# Side-chain replacements in a minibinder against a Rhodococcus anti-sigma factor antagonist

The starting design is a 91-residue helical minibinder, modelled with its first and fourth helices against an anti-sigma factor antagonist from an unclassified Rhodococcus.

Target sequence: MNRNHDTRSVEVTTARDGSVLIVSVRGDLDLDSTPMLTAALDRALSQTMPSAVIVDLTEVAFLSSTGMTALIDTHRRIGALAVVSNGPATTRPLMLVGLDEMLSLHADLDTALAAVSS

Starting binder: DPERYVRDGLLFLVLTLRYLYKKGADEIVERIKELVEEYKEDGGKVTRRIIEEQIEILEEFVALLRKLGDEVGIKYVERQIRILKEVLKEL

Folding the sequences together gives this model.
């Protein structure tokens, strides 16, 4: 059996802008790939607790229910979560589950940064 | 593990309950609640019956979205239906 079928379904990167943690996701955020996101979050949060987390979904091609649950869990852990979502692949499923009202959604990273910064 | 897709599908249905309430889709909401209760009573066992009921509920969800003109929502829910139909082939 080929591991990951010779492709990467997701790429997760993290960066800090002051006390804000920025988590960028590229590809499909589904059952198989969501653990990459949660592992990256767990590592970053175990080091220095950020004042806010931004999850940038701009390059996400598919957002599953498991991926959305990871956002809910992050929101519960941090309280100051902003999400960048600007296309139908991510905005629509977020609206169908009501997360567009629960989460701080922004069309771009700059707007999300402004919202979580004092 | 094909059972993971079935559990993810159930999670999707539960997460959409608020949306469905707002749209007045009481029958769909009740079917979701009954399916979740059946799943729990079976000890979380994934059966052909559970998968087939999920698909039927999702088809009703698509019909609602079609009435609302939500073409992007339709495509999203239809992807979930295709995944579940593939799982059925493995049973």
């Amino acid at each position: 059996m080929n591991r990951n079928h010779d492709t990467r379904s997701v790429e997760v990167t993290t960066a800090r802008d002051g006390s804000v943690l920025i988590v960028s996701v590229r590809g499909d955020l589904d059952l198989d790939s969501t653990p990459m996101l949660t592992a990256a979050l767990d590592r970053a949060l175990s080091q220095t607790m950020p004042s806010a987390v931004i999850v940038d979904l701009t390059e996400v091609a598919f957002l599953s229910s498991t991926g959305m649950t990871a956002l809910i869990d992050t929101h519960r852990r941090i309280g100051a979560l902003a999400v960048v979502s600007n296309g139908p692949a991510t905005t629509r499923p977020l609206m169908l589950v009501g997360l567009d009202e629960m989460l701080s959604l922004h069309a771009d990273l700059d707007t999300a940064l402004a919202a979580v910064s004092s | 593990d094909p059972e993971r897709y079935v559990r993810d599908g159930l999670l999707f249905l539960v997460l959409t309950l608020r949306y469905l309430y707002k749209k007045g889709a009481d029958e769909i909401v009740e079917r979701i609640k009954e399916l979740v209760e059946e799943y729990k009573e079976d000890g979380g066992k994934v059966t052909r019956r559970i998968i087939e009921e999920q698909i039927e509920i999702l088809e009703e969800f698509v019909a609602l979205l079609r009435k609302l003109g939500d073409e992007v929502g339709i495509k999203y829910v239809e992807r979930q239906i295709r995944i579940l139909k593939e799982v059925l082939k493995e049973l």

All structures and binding changes here are computed predictions, and none has been confirmed by measurement.

On binder helix 1, R4, Y5 and D8 surround target L31. R4 also forms a salt bridge with target D32, and D8 hydrogen-bonds to target T66. Further along, L11 meets target S65, while F12, L15, T16 and Y19 cover the target's hydrophobic L96/V97 patch, and K22 pairs with target E101.

Binder D70, in a loop, pairs with target R92. On helix 4, V72 touches target P88 and R92, Y76 lies against target F62 and P93, and R79 also leans on F62.

## Y76V

When Y76V is applied, binding is predicted to weaken sharply. The binder's tyrosine reaches target F62 and hydrogen-bonds to the backbone of target L63. Valine does neither, touching only target P93 and L96, and binder T16 loses its contact with L96. The short side chain probably cannot span this site.

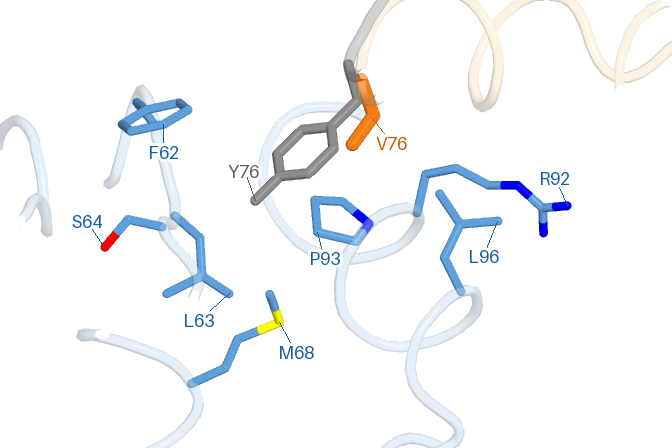
Y76V, with the old side chain in gray, the new one in orange, and target residues including F62, L63, P93 and L96 in blue. Here and below, any dashes link polar atoms that lie close in one sampled model; the text follows the consensus of the predictions, so the two can differ.

## Y76F

The Y76F replacement severely compromises predicted affinity. Phenylalanine keeps the ring against target F62 and P93 and also touches L63, while binder D8 gains a backbone hydrogen bond to target S65. What disappears is the bond to the L63 backbone. Since only a hydroxyl is removed, that bond looks important, and the binder keeps Y76.

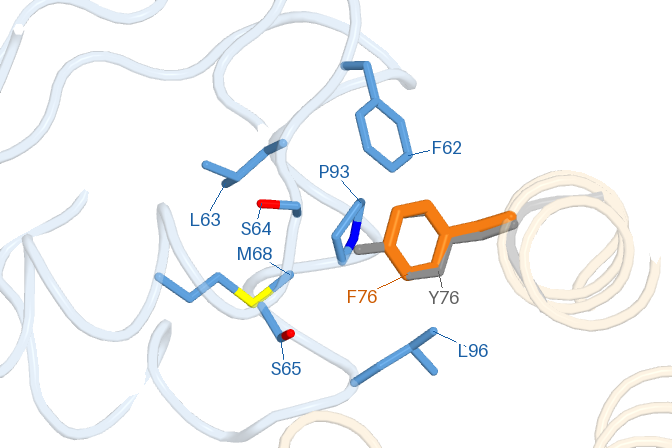
Y76F beside target F62, L63 and P93.

## D8K, E60S and Y76E

This mutant shows a large predicted affinity loss. It cannot be placed reliably on the target, so there are no new contacts to inspect. Binder E60 has no steady contact to lose. More plausibly, lysine cannot accept hydrogen bonds from target T66 as D8 can, and glutamate brings charge to the largely nonpolar site of Y76.

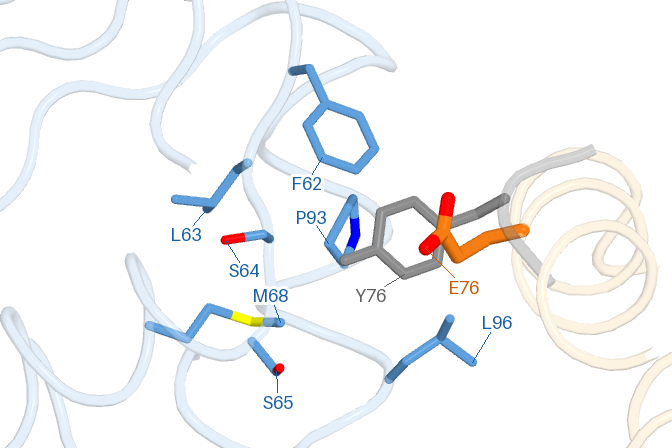
Y76E with target F62, L63, M68 and P93.

## D8E, D70E and G73F

Together these replacements are expected to weaken binding greatly. Binder E8 hydrogen-bonds along target S64 to T66 but leaves L31, E70 loses the salt bridge to target R92, and F73 reaches target M95 and L96. The lost charge pair or the added bulk could be responsible, but their effects cannot be separated.

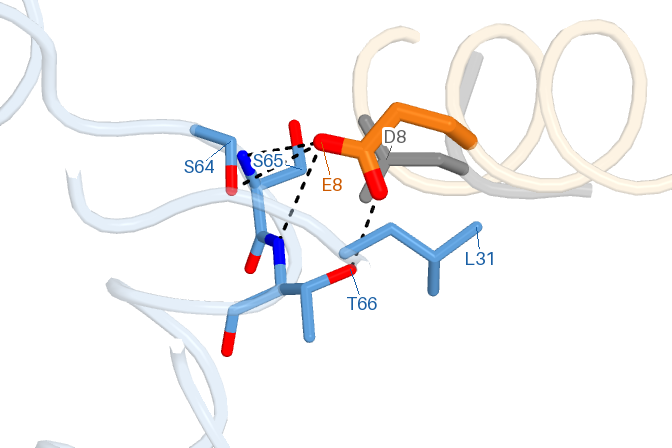
D8E near target L31, S64, S65 and T66.

## T16S, V72A and G73S

With these applied, modelled binding strengthens. Binder G73 only grazes the target, whereas serine hydrogen-bonds to R92 and rests against L96. The smaller A72 keeps target R92 but gives up P88, and S16 only brushes target L96 and V97.

Elsewhere, binder F12 gains contact with target L96 and a backbone hydrogen bond to S65, Y19 reaches target M95, and D70 no longer presses against R92. Trimming side chains may let the helices settle more comfortably. All three replacements carry forward in the best design so far.

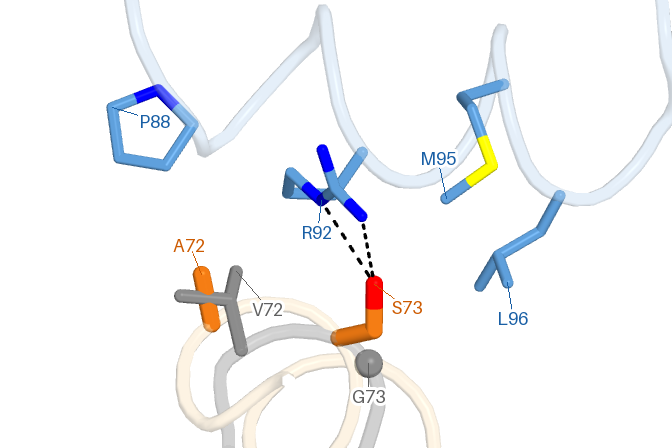
V72A and G73S facing target P88, R92, M95 and L96.

## D8S, S16M and E90Y

This combination badly compromises computed affinity. Binder S8 bonds to target S65 but gives up the aspartate's hold on T66 and L31. M16 touches target L96 and V97, yet the contacts just gained by binder F12 and Y19 vanish. Y90 stays off the target. Losing the T66 bonds and crowding at position 16 are both plausible causes.

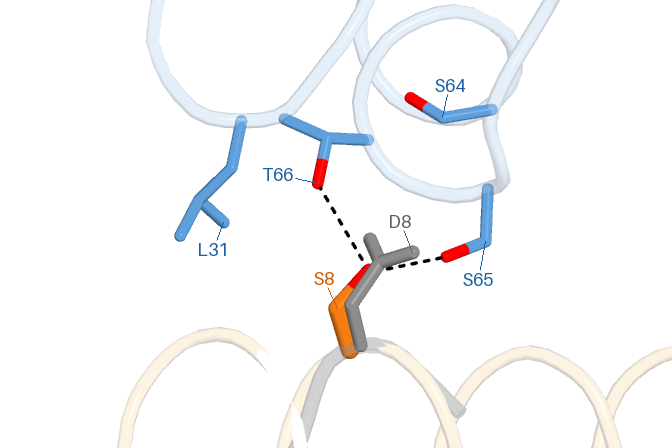
D8S beside target L31, S64, S65 and T66.

## R4A, L15M and Q54M

Here the result is a predicted affinity gain. Binder M15 keeps leucine's contact with target V97 and extends to S65, perhaps because an unbranched, flexible chain follows this surface better. A4 still touches target L31 without the salt bridge to D32, and position 54 has no steady contact before or after. Binder D8 trades its L31 contact for a backbone hydrogen bond to target S65. No replacement can be credited alone, and all are kept.

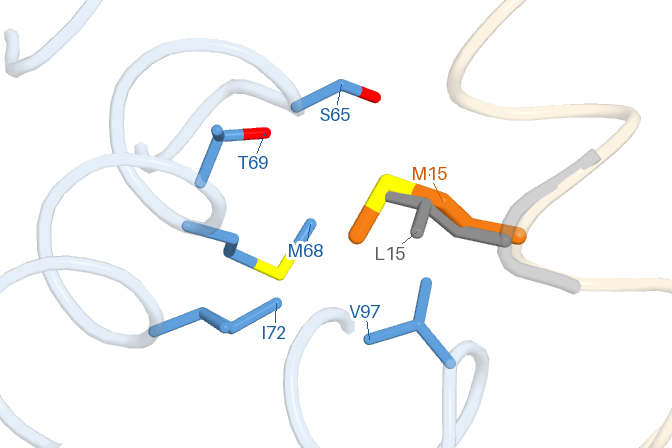
L15M among target S65, M68, T69, I72 and V97.

## A72V

A72V is expected to weaken binding. Restoring the binder's original valine recovers contact with target P88 while keeping R92, so the contacts do not explain the loss. The reversal does isolate a preference for alanine over valine in this background, and A72 stays.

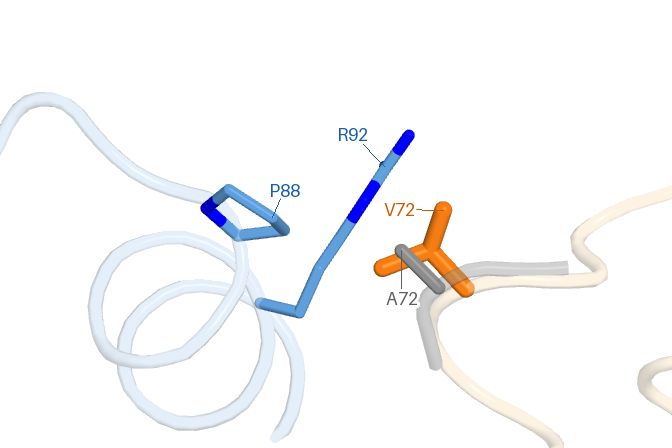
A72V next to target P88 and R92.

## D8A, K22P and F61V

When these are applied, predicted binding falls steeply. Binder A8 retains the backbone bond to target S65 but loses the bonds to T66. P22 gives up the salt bridge to target E101, V61 no longer reaches target L96, and binder F12 loses its bond to S65. Proline may also disturb helix 1, so there are several possible causes.

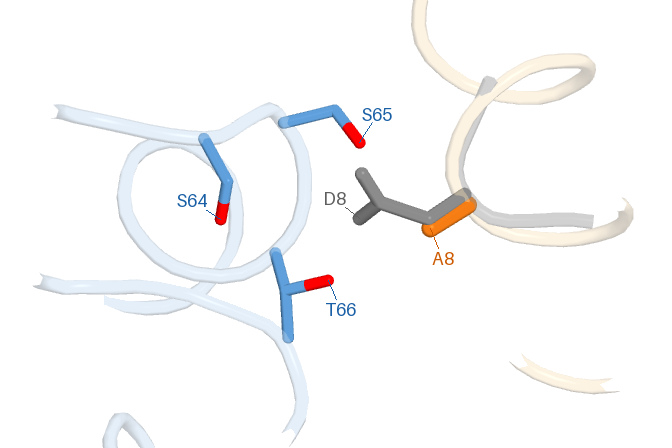
D8A alongside target S64, S65 and T66.

## S73Y

The S73Y replacement heavily compromises predicted affinity. The binder's serine fits against target R92 and L96, whereas the tyrosine mutant has no dependable bound arrangement. There is probably too little room for a ring, which would also fit the earlier mutant containing F73.

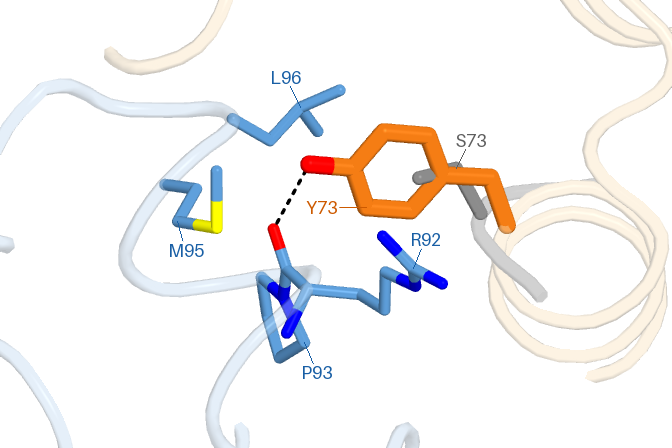
S73Y with target R92, P93, M95 and L96.

## A72D, Y76D and R79Y

This set gives a large loss in predicted affinity, and its position on the target is uncertain. In the best design so far, A72 touches target R92, Y76 engages target F62, L63 and P93, and R79 lies against F62 while pairing with target D28. Removing Y76 could be enough to explain the result, although tyrosine at 79 also cannot supply the salt bridge.

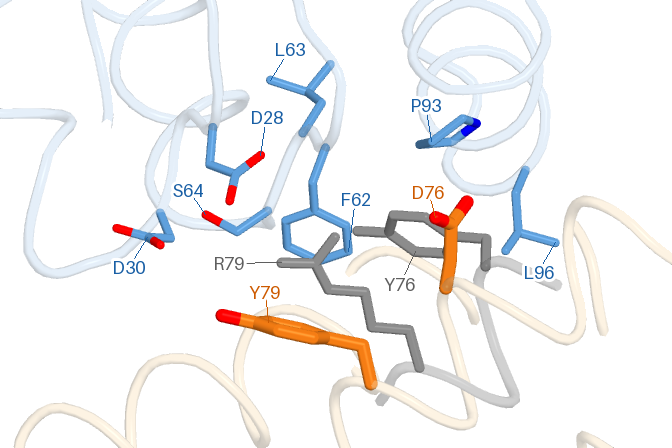
Y76D and R79Y near target D28, F62, L63 and P93.

## L65A

L65A is expected to leave binding about as it is. Binder L65, on helix 3, only skims target L96, and alanine has no steady contact. Binder D70 and S73 settle against target R92 and I83 meets target F62, while R18 and K22 lose salt bridges to target E101 and Y19 leaves M95. These shifts may offset each other. The replacement is not kept.

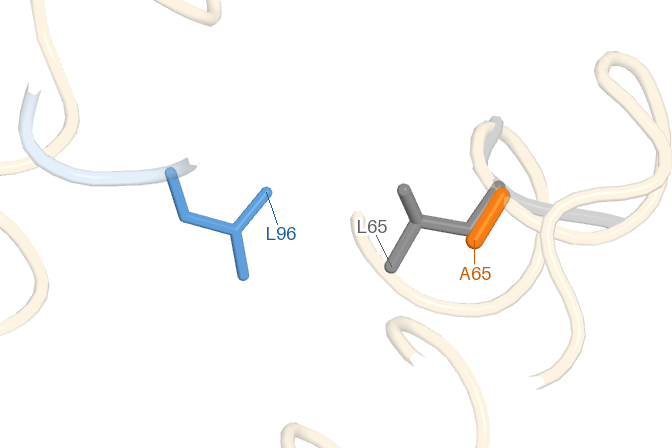
Binder L65A and target L96.

## L11A

With L11A applied, binding is predicted to strengthen. The binder's leucine sits against target S65, which alanine hardly reaches. Binder D8 now adds hydrogen bonds to target S64 and S65, and I83 meets target F62, though F12 loses its backbone bond to S65. Removing bulk seems to give the aspartate better access to these polar residues. This becomes the best design so far.

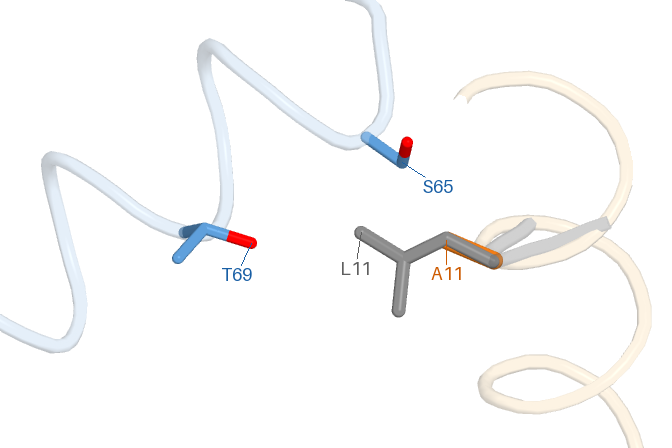
L11A opposite target S65 and T69.

## D8Y, F12D and I83V

These replacements sharply reduce computed affinity, and no trustworthy complex emerges. Binder D8Y puts a large ring where the carboxylate bonds to target S64 through T66. F12D puts charge where a ring covers target L96 and V97, and I83V shortens a side chain touching target F62. The first two seem the likelier mismatches.

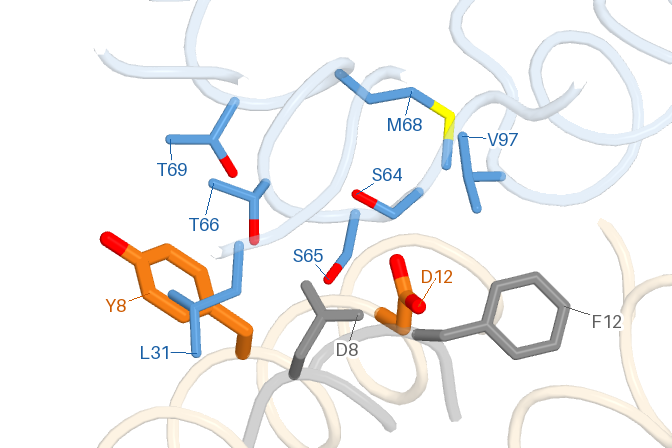
D8Y and F12D with target S64, S65, T66, M68 and V97.

## D8E, S73E and Y76I

The prediction for this mutant is a large affinity loss. Its binding geometry is unresolved, so only the old contacts offer clues. Isoleucine cannot reproduce binder Y76's bond to target L63, and the longer glutamates may fit poorly where D8 meets target S64 through T66 and S73 meets target R92 and L96.

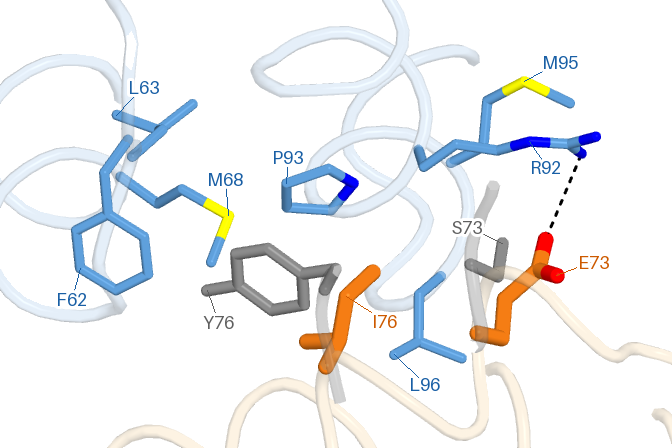
Y76I and S73E beside target F62, L63, R92 and L96.

## R18Q, Y19G and R79L

This trio is expected to weaken binding substantially. Binder G19 loses the ring covering target M95 and L96, and glycine may loosen the helix. L79 still touches target F62 but cannot pair with D28. Position 18 has no steady contact in either design. Binder M15 gains target M68, but Y5 leaves target L31 and D32, and Y76 no longer nestles against L63. Positions 19 and 79 are the likelier causes.

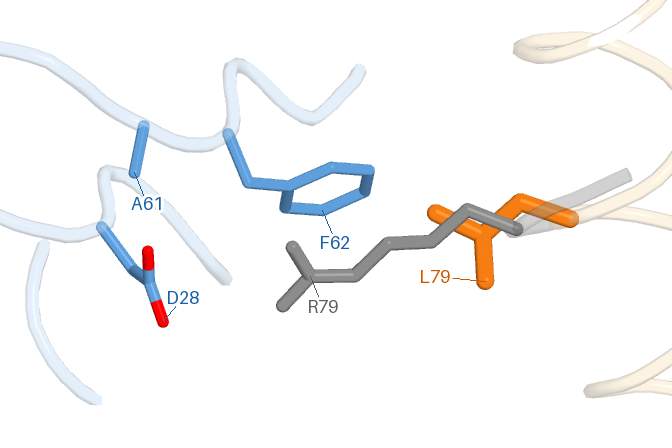
R79L near target D28, A61 and F62.

## R48K

When R48K is applied, modelled binding stays essentially unchanged. Both side chains are positive, and neither makes steady target contact from this position on binder helix 3. The replacement is not carried forward.

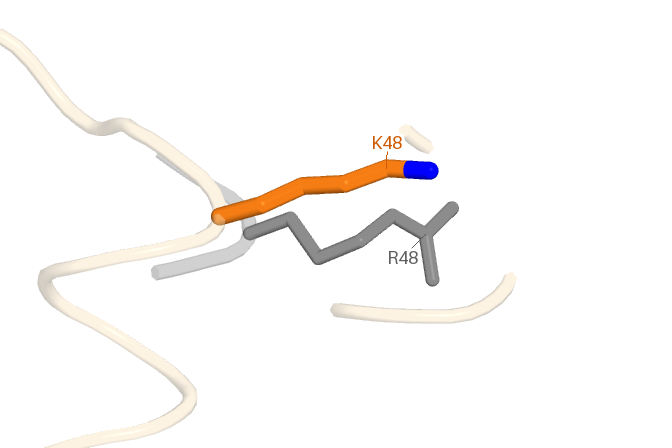
R48K, with no target residue close enough to be drawn.

## The final design and what the target wants

The best design overall is the L11A mutant, which carries R4A, L11A, L15M, T16S, Q54M, V72A and G73S. It is predicted to bind far better than the start, and its interface is modelled with confidence.

Final binder: DPEAYVRDGLAFLVMSLRYLYKKGADEIVERIKELVEEYKEDGGKVTRRIIEEMIEILEEFVALLRKLGDEASIKYVERQIRILKEVLKEL

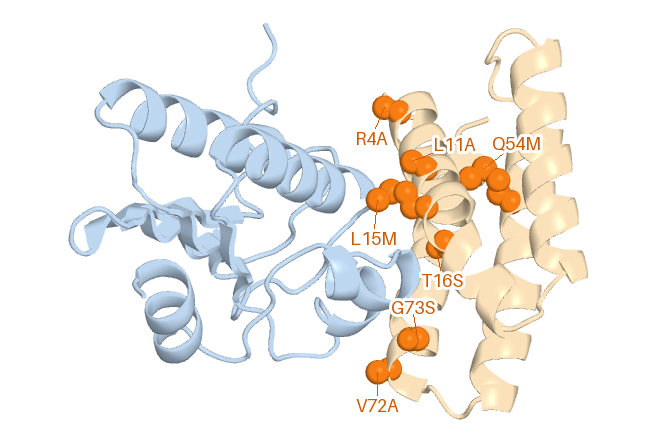
The final complex, with the target in pale blue, the binder in pale orange, and side chains that differ from the start as orange spheres.

The predictions favor a binder anchored by tyrosine at 76 and aspartate at 8. Y76 lays its ring against target F62 and P93 and bonds to the L63 backbone, and even phenylalanine is a poor substitute. D8 bonds to target S64, S65 and T66. Every mutant replacing it fares far worse, though always with other replacements present.

Around these anchors, the favored design covers target M95, L96 and V97 with hydrophobic or aromatic side chains at 12, 15, 19 and 61. Binder K22, D70 and R79 complement target E101, R92 and D28, although no salt bridge is tested alone and the K22 pair can be lost with little predicted change.

The predictions also favor small residues where the surfaces come close: alanine at binder positions 11 and 72, and serine at 73. They argue against adding bulk there or removing the Y76 hydroxyl and, less directly, against putting charge at 12 or 76 or stripping the ring from 19.